Designing a minibinder against a bacterial ferredoxin domain

The target is a bacterial 2Fe-2S ferredoxin-type domain-containing protein: MAEVTLTLDGKERVITVGSETILEAAIKAGVEAPFSCRSAICSTCMAKLEEGTVKMDMNHVLTDEELADGYIVTCQSHPTSDKVRINYDF

The starting design is a minibinder of 93 residues: SLRAALEIQLAIILINLVILRMKIRKVLQAAPGVSDSDTDELMNALKKKDVDNFDYDRLIKKMSEKHKYQLKNYIKIFKMNLIKEREVKKALQ

In silico complex, binder last:
């Protein structure tokens, strides 16, 4: 279980993420996180990783440059550190 | 092949531009201070990919903080996809 702090619409929320994606956990916690495809082919669920590490199941939209800048797609992202901070308002 | 991968990447980018225009339209429609005329102006600029000359500040002033963040985010992602489109098209030449 990881603690994920997310910034969305100017507000911070803290959720707990198990084996599901960050997006799935946010939706279950009642966070109105942005998404469309949930399948790594759109950029709607994109966020900036500010603290911690994640692993993405797949990525068809982010370039190597965007990855190096800290961008992730939350529909494919699983925490790999105990604490993670992401920012949807990047 | 490299060309086939680039063509798939371009198709994904173009789909994203369509999705983002639809998302932006929904944000504007949900924002009480934004007129139909304001919405039409931005939608036309997005369709023409003429996003750098649009007066976002005038539009954002009319919006709640929630919708302001949503619009800014979608516009930024739209611009990132335009940059990627240009790069992929150049590589296909």
């Amino acid at each position: 279980m990881a603690e994920v702090t997310l910034t969305l619409d100017g507000k911070e929320r803290v959720i707990t993420v198990g084996s599901e994606t960050i997006l799935e956990a946010a939706i279950k916690a009642g966070v109105e996180a942005p998404f469309s495809c949930r399948s790594a082919i759109c950029s709607t669920c994109m966020a900036k990783l500010e603290e911690g590490t994640v692993k993405m199941d797949m990525n068809h939209v982010l370039t190597d440059e965007e990855l190096a800048d800290g961008y992730i797609v939350t529909c494919q992202s699983h925490p790999t550190s105990d604490k993670v901070r992401i920012n949807y308002d990047f | 092949s490299l060309r086939a991968a680039l063509e798939i990447q371009l198709a994904i980018i173009l789909i994203n531009l369509v999705i983002l225009r639809m998302k932006i339209r929904k944000v504007l429609q949900a924002a009480p201070g934004v007129s139909d005329s304001d919405t039409d102006e931005l939608m036309n600029a997005l369709k023409k990919k003429d996003v750098d000359n649009f007066d976002y500040d005038r539009l954002i002033k009319k919006m709640s903080e929630k919708h302001k963040y949503q619009l800014k985010n979608y516009i930024k992602i739209f611009k990132m996809n335009l940059i990627k489109e240009r790069e992929v098209k150049k590589a296909l030449q």

Every structure and outcome here is computed, so the rankings describe predicted interfaces that no experiment has tested.

We begin with Y69F and M80W, both in the binder's fourth helix. Y69 rests against the target's D9, G10 and D89, and M80 against its M46, E66 and Y71. This candidate is far inferior by the score, and no reliable pose emerges. The missing hydroxyl or the bulky tryptophan could be responsible. The starting design remains our baseline.

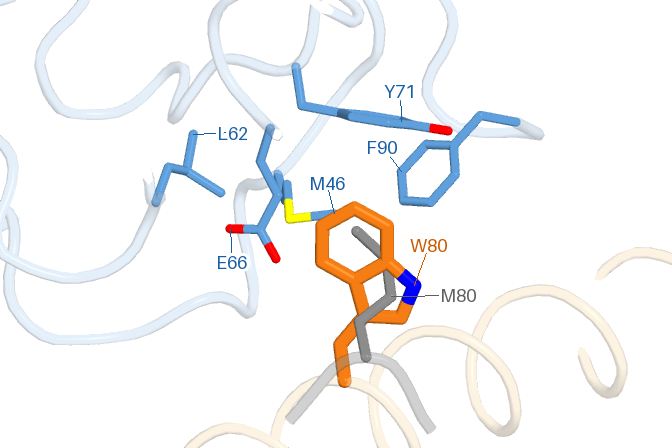
M80W near the target's M46, E66 and Y71, with the old side chain gray, the new one orange and target residues blue. Dashes in these pictures mark polar contacts in a single prediction; the text goes by what most predictions agree on, which may be fewer bonds.

Next comes K23E, in the first helix, where the lysine hydrogen-bonds to the backbone of the target's F35. The modelled interface improves greatly. E23 bonds to the target's S36 instead, and the fourth helix gains contacts too: N73 and K76 bond to the target's D89 and F90 backbone respectively, and Y74 meets its P34. A carboxylate is a good acceptor for serine, and may help seat the whole binder. K23E joins the baseline.

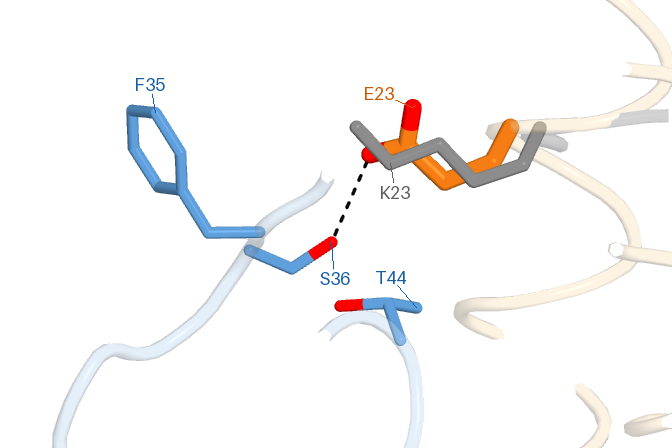
K23E with the target's F35, S36 and T44.

N73E changes a fourth-helix asparagine that hydrogen-bonds to the target's D89 and Y88 backbone. It ranks far worse, and the binder cannot be placed with confidence. Glutamate probably suits the site poorly because it cannot donate a hydrogen bond and brings negative charge toward an aspartate.

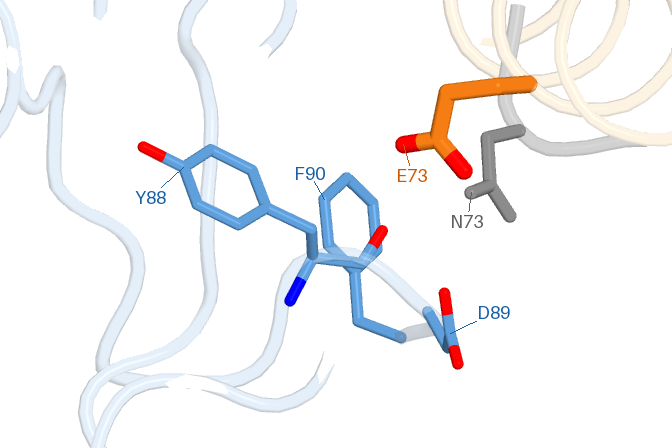
N73E beside the target's Y88, D89 and F90.

Back in the first helix, we try N16W. The asparagine touches the target's C42 and hydrogen-bonds to the I41 and S43 backbone and the S43 side chain. The substitution is predicted to weaken binding greatly, and the pose becomes uncertain. A large ring presumably cannot reproduce the close fit of a small amide against this loop.

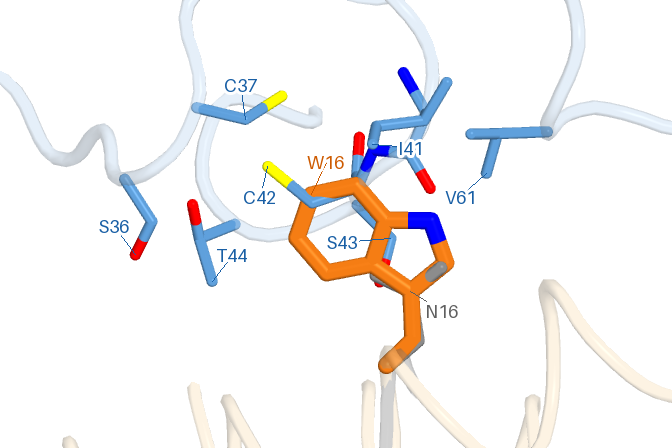
N16W laid onto the earlier design's pose, with the target's I41, C42, S43 and T44.

The following candidate pairs L20E with E23K in the same helix. L20 lies against the target's T44, while E23 bonds to its S36. The pair underperforms in silico by a wide margin. Both new residues only graze the target, N16 loses a bond to the target's S43, and Y74 leaves its P34 and T44. Undoing K23E is a likely cause, although replacing a packed leucine with a charge may contribute.

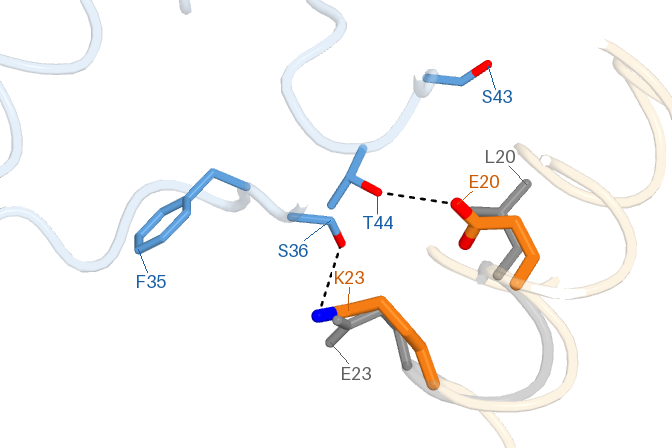
E23K and L20E near the target's F35, S36 and T44.

Now consider K66H with Y69D, in the fourth helix. K66 forms a salt bridge with the target's E32, and Y69 covers its D9, G10 and D89. The modelled interface deteriorates sharply, leaving no trustworthy pose. Histidine is mostly uncharged, and aspartate puts an acid among acids, so either could be the trouble.

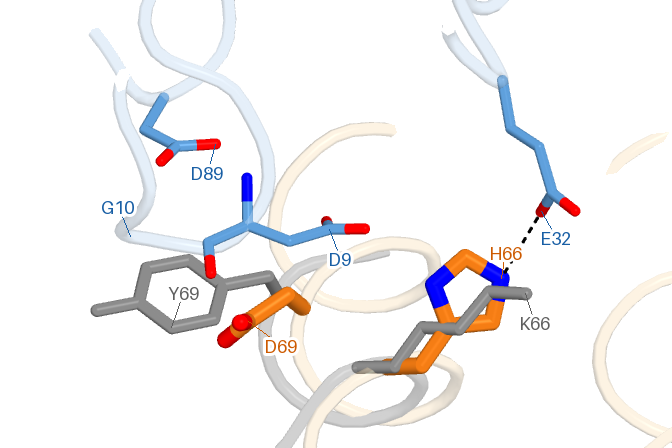
Y69D and K66H with the target's D9, G10, E32 and D89.

Y69V and M80F revisit the tyrosine beside the target's D9, G10 and D89 and the methionine beside its M46, E66, Y71 and F90. This candidate ranks far worse. V69 touches the target's L8 and D9, and F80 keeps the methionine's partners except E66. Despite small packing gains elsewhere, the K66 salt bridge and N73's hydrogen bonds disappear, and the binder's E65 approaches the like-charged D9 of the target. The helix seems to shift, though we cannot say which substitution moves it.

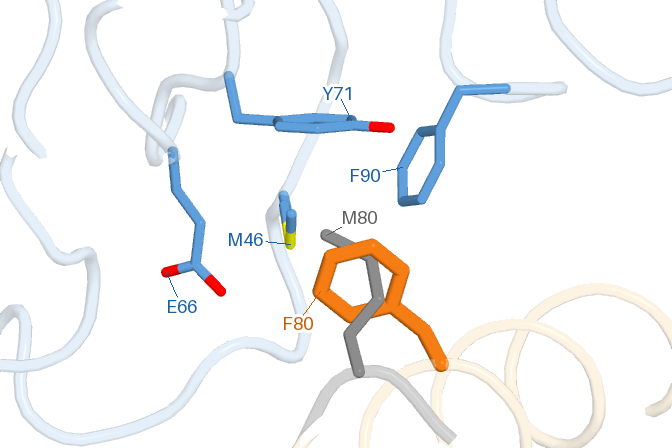
M80F among the target's M46, E66, Y71 and F90.

With Q9R we turn to a first-helix glutamine that only brushes the target's T63. The result is inferior by the score. Arginine finds no lasting partner, and Y74 loses touch with the target's P34. The local contacts do not explain the decline.

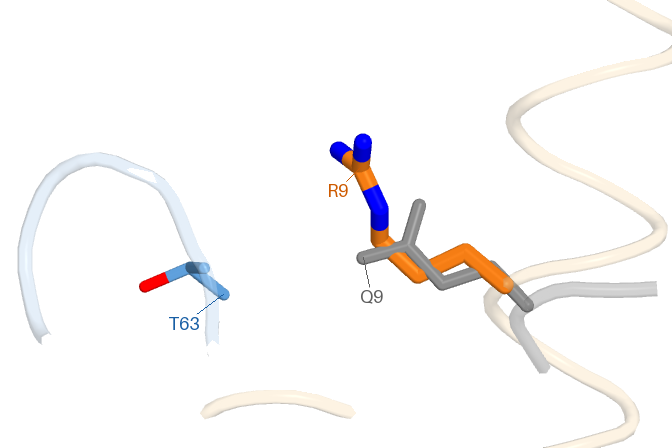
Q9R near the target's T63.

Y74F removes the hydroxyl from a fourth-helix tyrosine lying against the target's P34 and T44. The ranking is essentially unchanged. Phenylalanine keeps both contacts, which suggests that the ring does the work. The baseline retains tyrosine and still carries only K23E.

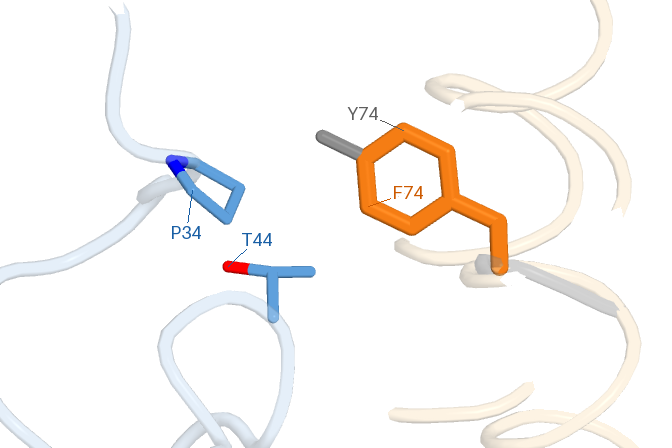
Y74F with the target's P34 and T44.

We return to the asparagine bonded to the target's Y88 backbone and D89, this time with N73R. It outperforms the baseline in silico. Arginine lies against the target's P34 and Y88 and hydrogen-bonds to the backbone of T44, M46 and Y88. Some contacts go, including K76's bond to the target's F90, but the trade appears worthwhile. A long hydrogen-bond donor can reach backbone carbonyls, which would also explain why glutamate fares so differently here. We carry N73R forward.

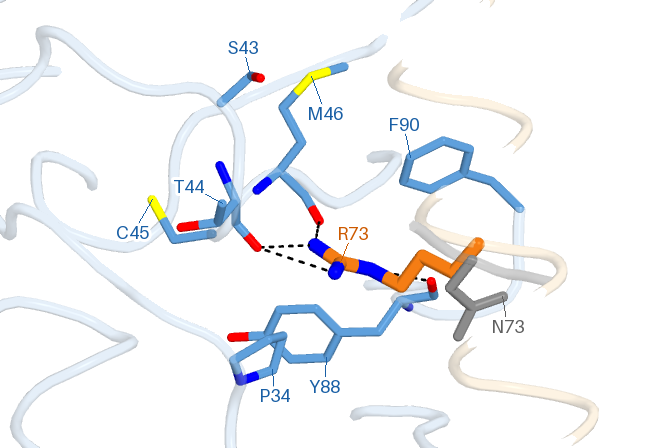
N73R with the target's P34, T44, M46 and Y88.

N16W now appears alongside K76I. N16 bonds to the target's I41 and S43 and touches C42, while K76, in the fourth helix, rests on the target's F90. Binding is predicted to weaken greatly. Isoleucine keeps the F90 contact, but tryptophan retains only C42, and E23 loses its bond to the target's S36. Given its earlier result alone, N16W is the likelier cause.

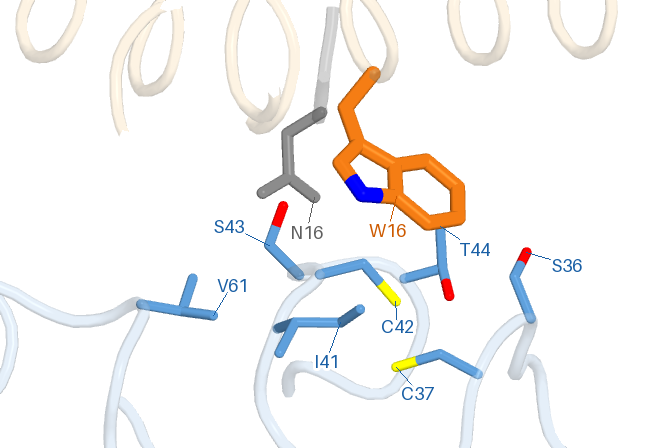
N16W with the target's I41, C42, S43 and T44.

Another candidate combines N16R and E23S, replacing the first-helix residues that bond to the target's I41 and S43 and to its S36. It is far inferior by the score. R16 reaches the backbone of the target's I41 and H60 and touches C42 and V61, but has no bond to S43. S23, probably too short, scarcely meets the target's S36. The new contacts apparently cannot make up for the lost serine bonds, though the two losses cannot be weighed separately.

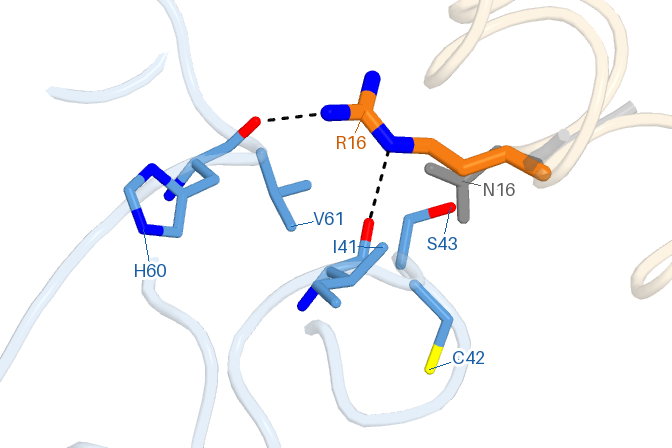
N16R with the target's I41, C42, S43, H60 and V61.

E87R reverses a charge late in the fourth helix, where the glutamate has no persistent target contact. The candidate ranks about level with the baseline. Arginine does form a salt bridge with the target's E65, but an ion pair at the rim may add little when water competes for both partners. We do not adopt it here.

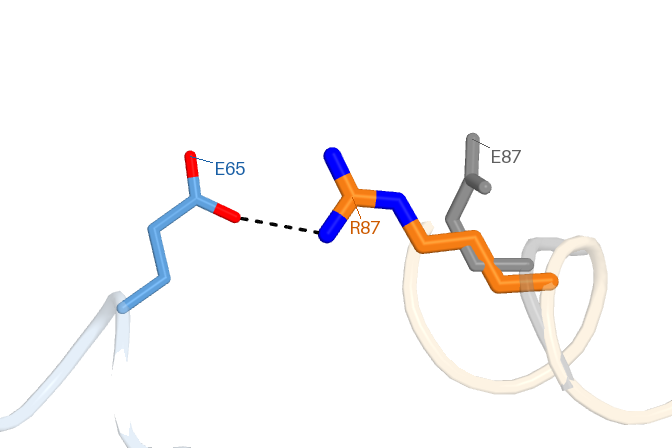
E87R and the target's E65.

N16L and K84Y alter both contacting helices. N16 bonds to the target's I41 and S43. K84 bonds to the target's V61 backbone, touches T63 and forms a salt bridge with E66. The modelled interface deteriorates severely, and no dependable pose is found. Leucine lacks the amide and tyrosine lacks the charge, so either may remove an anchor.

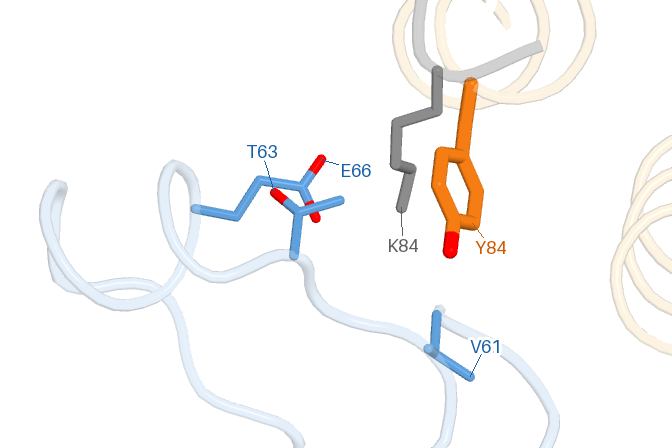
K84Y near the target's V61, T63 and E66.

Q9Y puts a ring in place of the glutamine that skims the target's T63. By the score, little changes. Tyrosine settles against the target's V61 and bonds to its backbone, so an added contact need not improve the prediction. The baseline keeps glutamine.

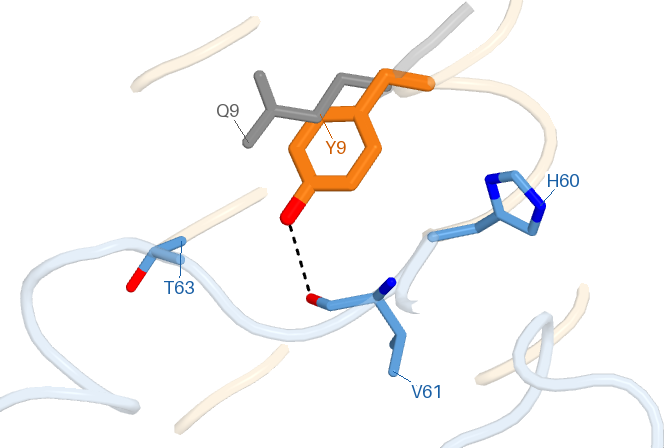
Q9Y with the target's H60, V61 and T63.

R21M replaces a first-helix arginine that makes no sustained contact with the target. It performs much like the baseline in silico. Methionine makes none either, so the position probably matters little to the interface, and R21 stays.

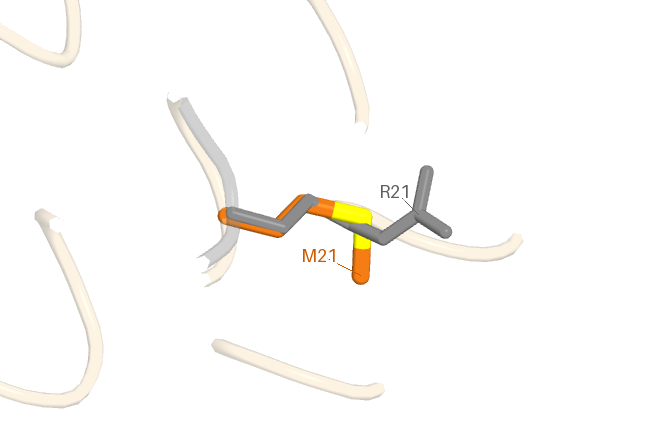
R21M, with no target residue close enough to be drawn.

Now I12K comes together with E87R. I12, in the first helix, lightly touches the target's I41 and H60, while E87 has no regular partner. This candidate is superior by the score. K12 lies against the target's H60, I19 gains contact with its I41 and C42, and N16 trades its bond to the I41 backbone for packing against V61. R87 engages nothing consistently this time. Since E87R alone makes little difference, I12K probably supplies the gain, perhaps by letting the helix settle differently, though the two could cooperate. Both are kept.

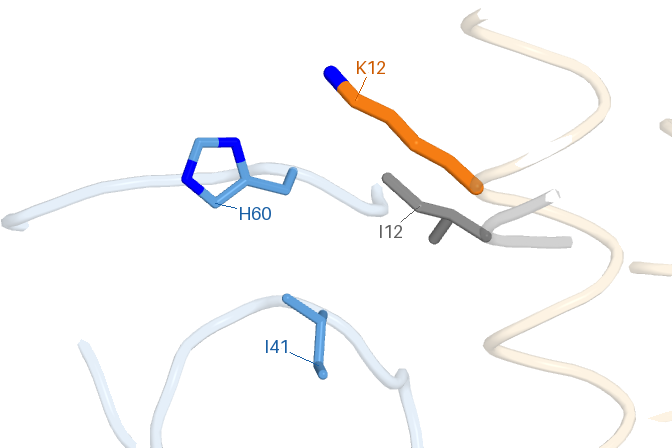
I12K beside the target's I41 and H60.

That is the best design overall. It carries I12K, K23E, N73R and E87R, ranks far better than the start, and has a confidently predicted interface.

Its sequence is: SLRAALEIQLAKILINLVILRMEIRKVLQAAPGVSDSDTDELMNALKKKDVDNFDYDRLIKKMSEKHKYQLKRYIKIFKMNLIKERRVKKALQ

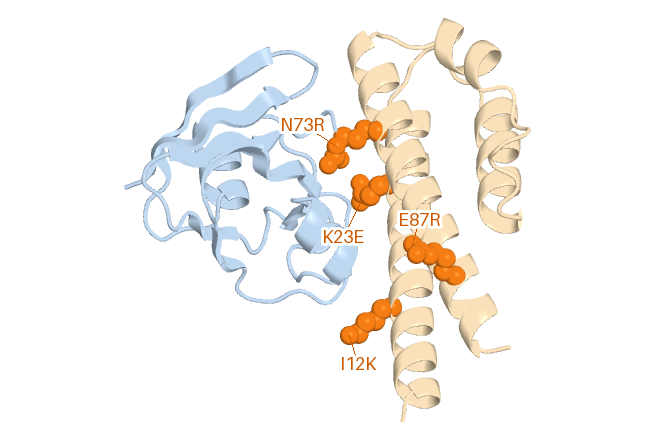
The final complex, with the target pale blue, the binder pale orange and side chains that differ from the start as orange spheres.

So what does this target want? On the binder's first helix, the predictions favor polar side chains matched to the target's loops: a small amide at 16 for S43, and glutamate at 23 for S36. Lysine appears useful at 12, beside the target's H60, while I19 provides packing against its I41 and C42.

On the fourth helix, they favor arginine at 73, reaching the backbone of the target's T44, M46 and Y88, and accept either tyrosine or phenylalanine at 74. The best model also keeps K66 and K84 paired with the target's E32 and E66, Y69 against its D9 and D89, and M80 against its Y71, although these binder residues are only ever changed in pairs. K76 and I77 cover the target's F90, and N81 bonds to its S43.

The predictions argue against tryptophan at 16, lysine at 23, glutamate at 73 and arginine at 9, and more tentatively against giving up the lysine salt bridges or placing an acid at 69. Extra contacts at the rim, from positions 9 or 87, bring little predicted benefit on their own.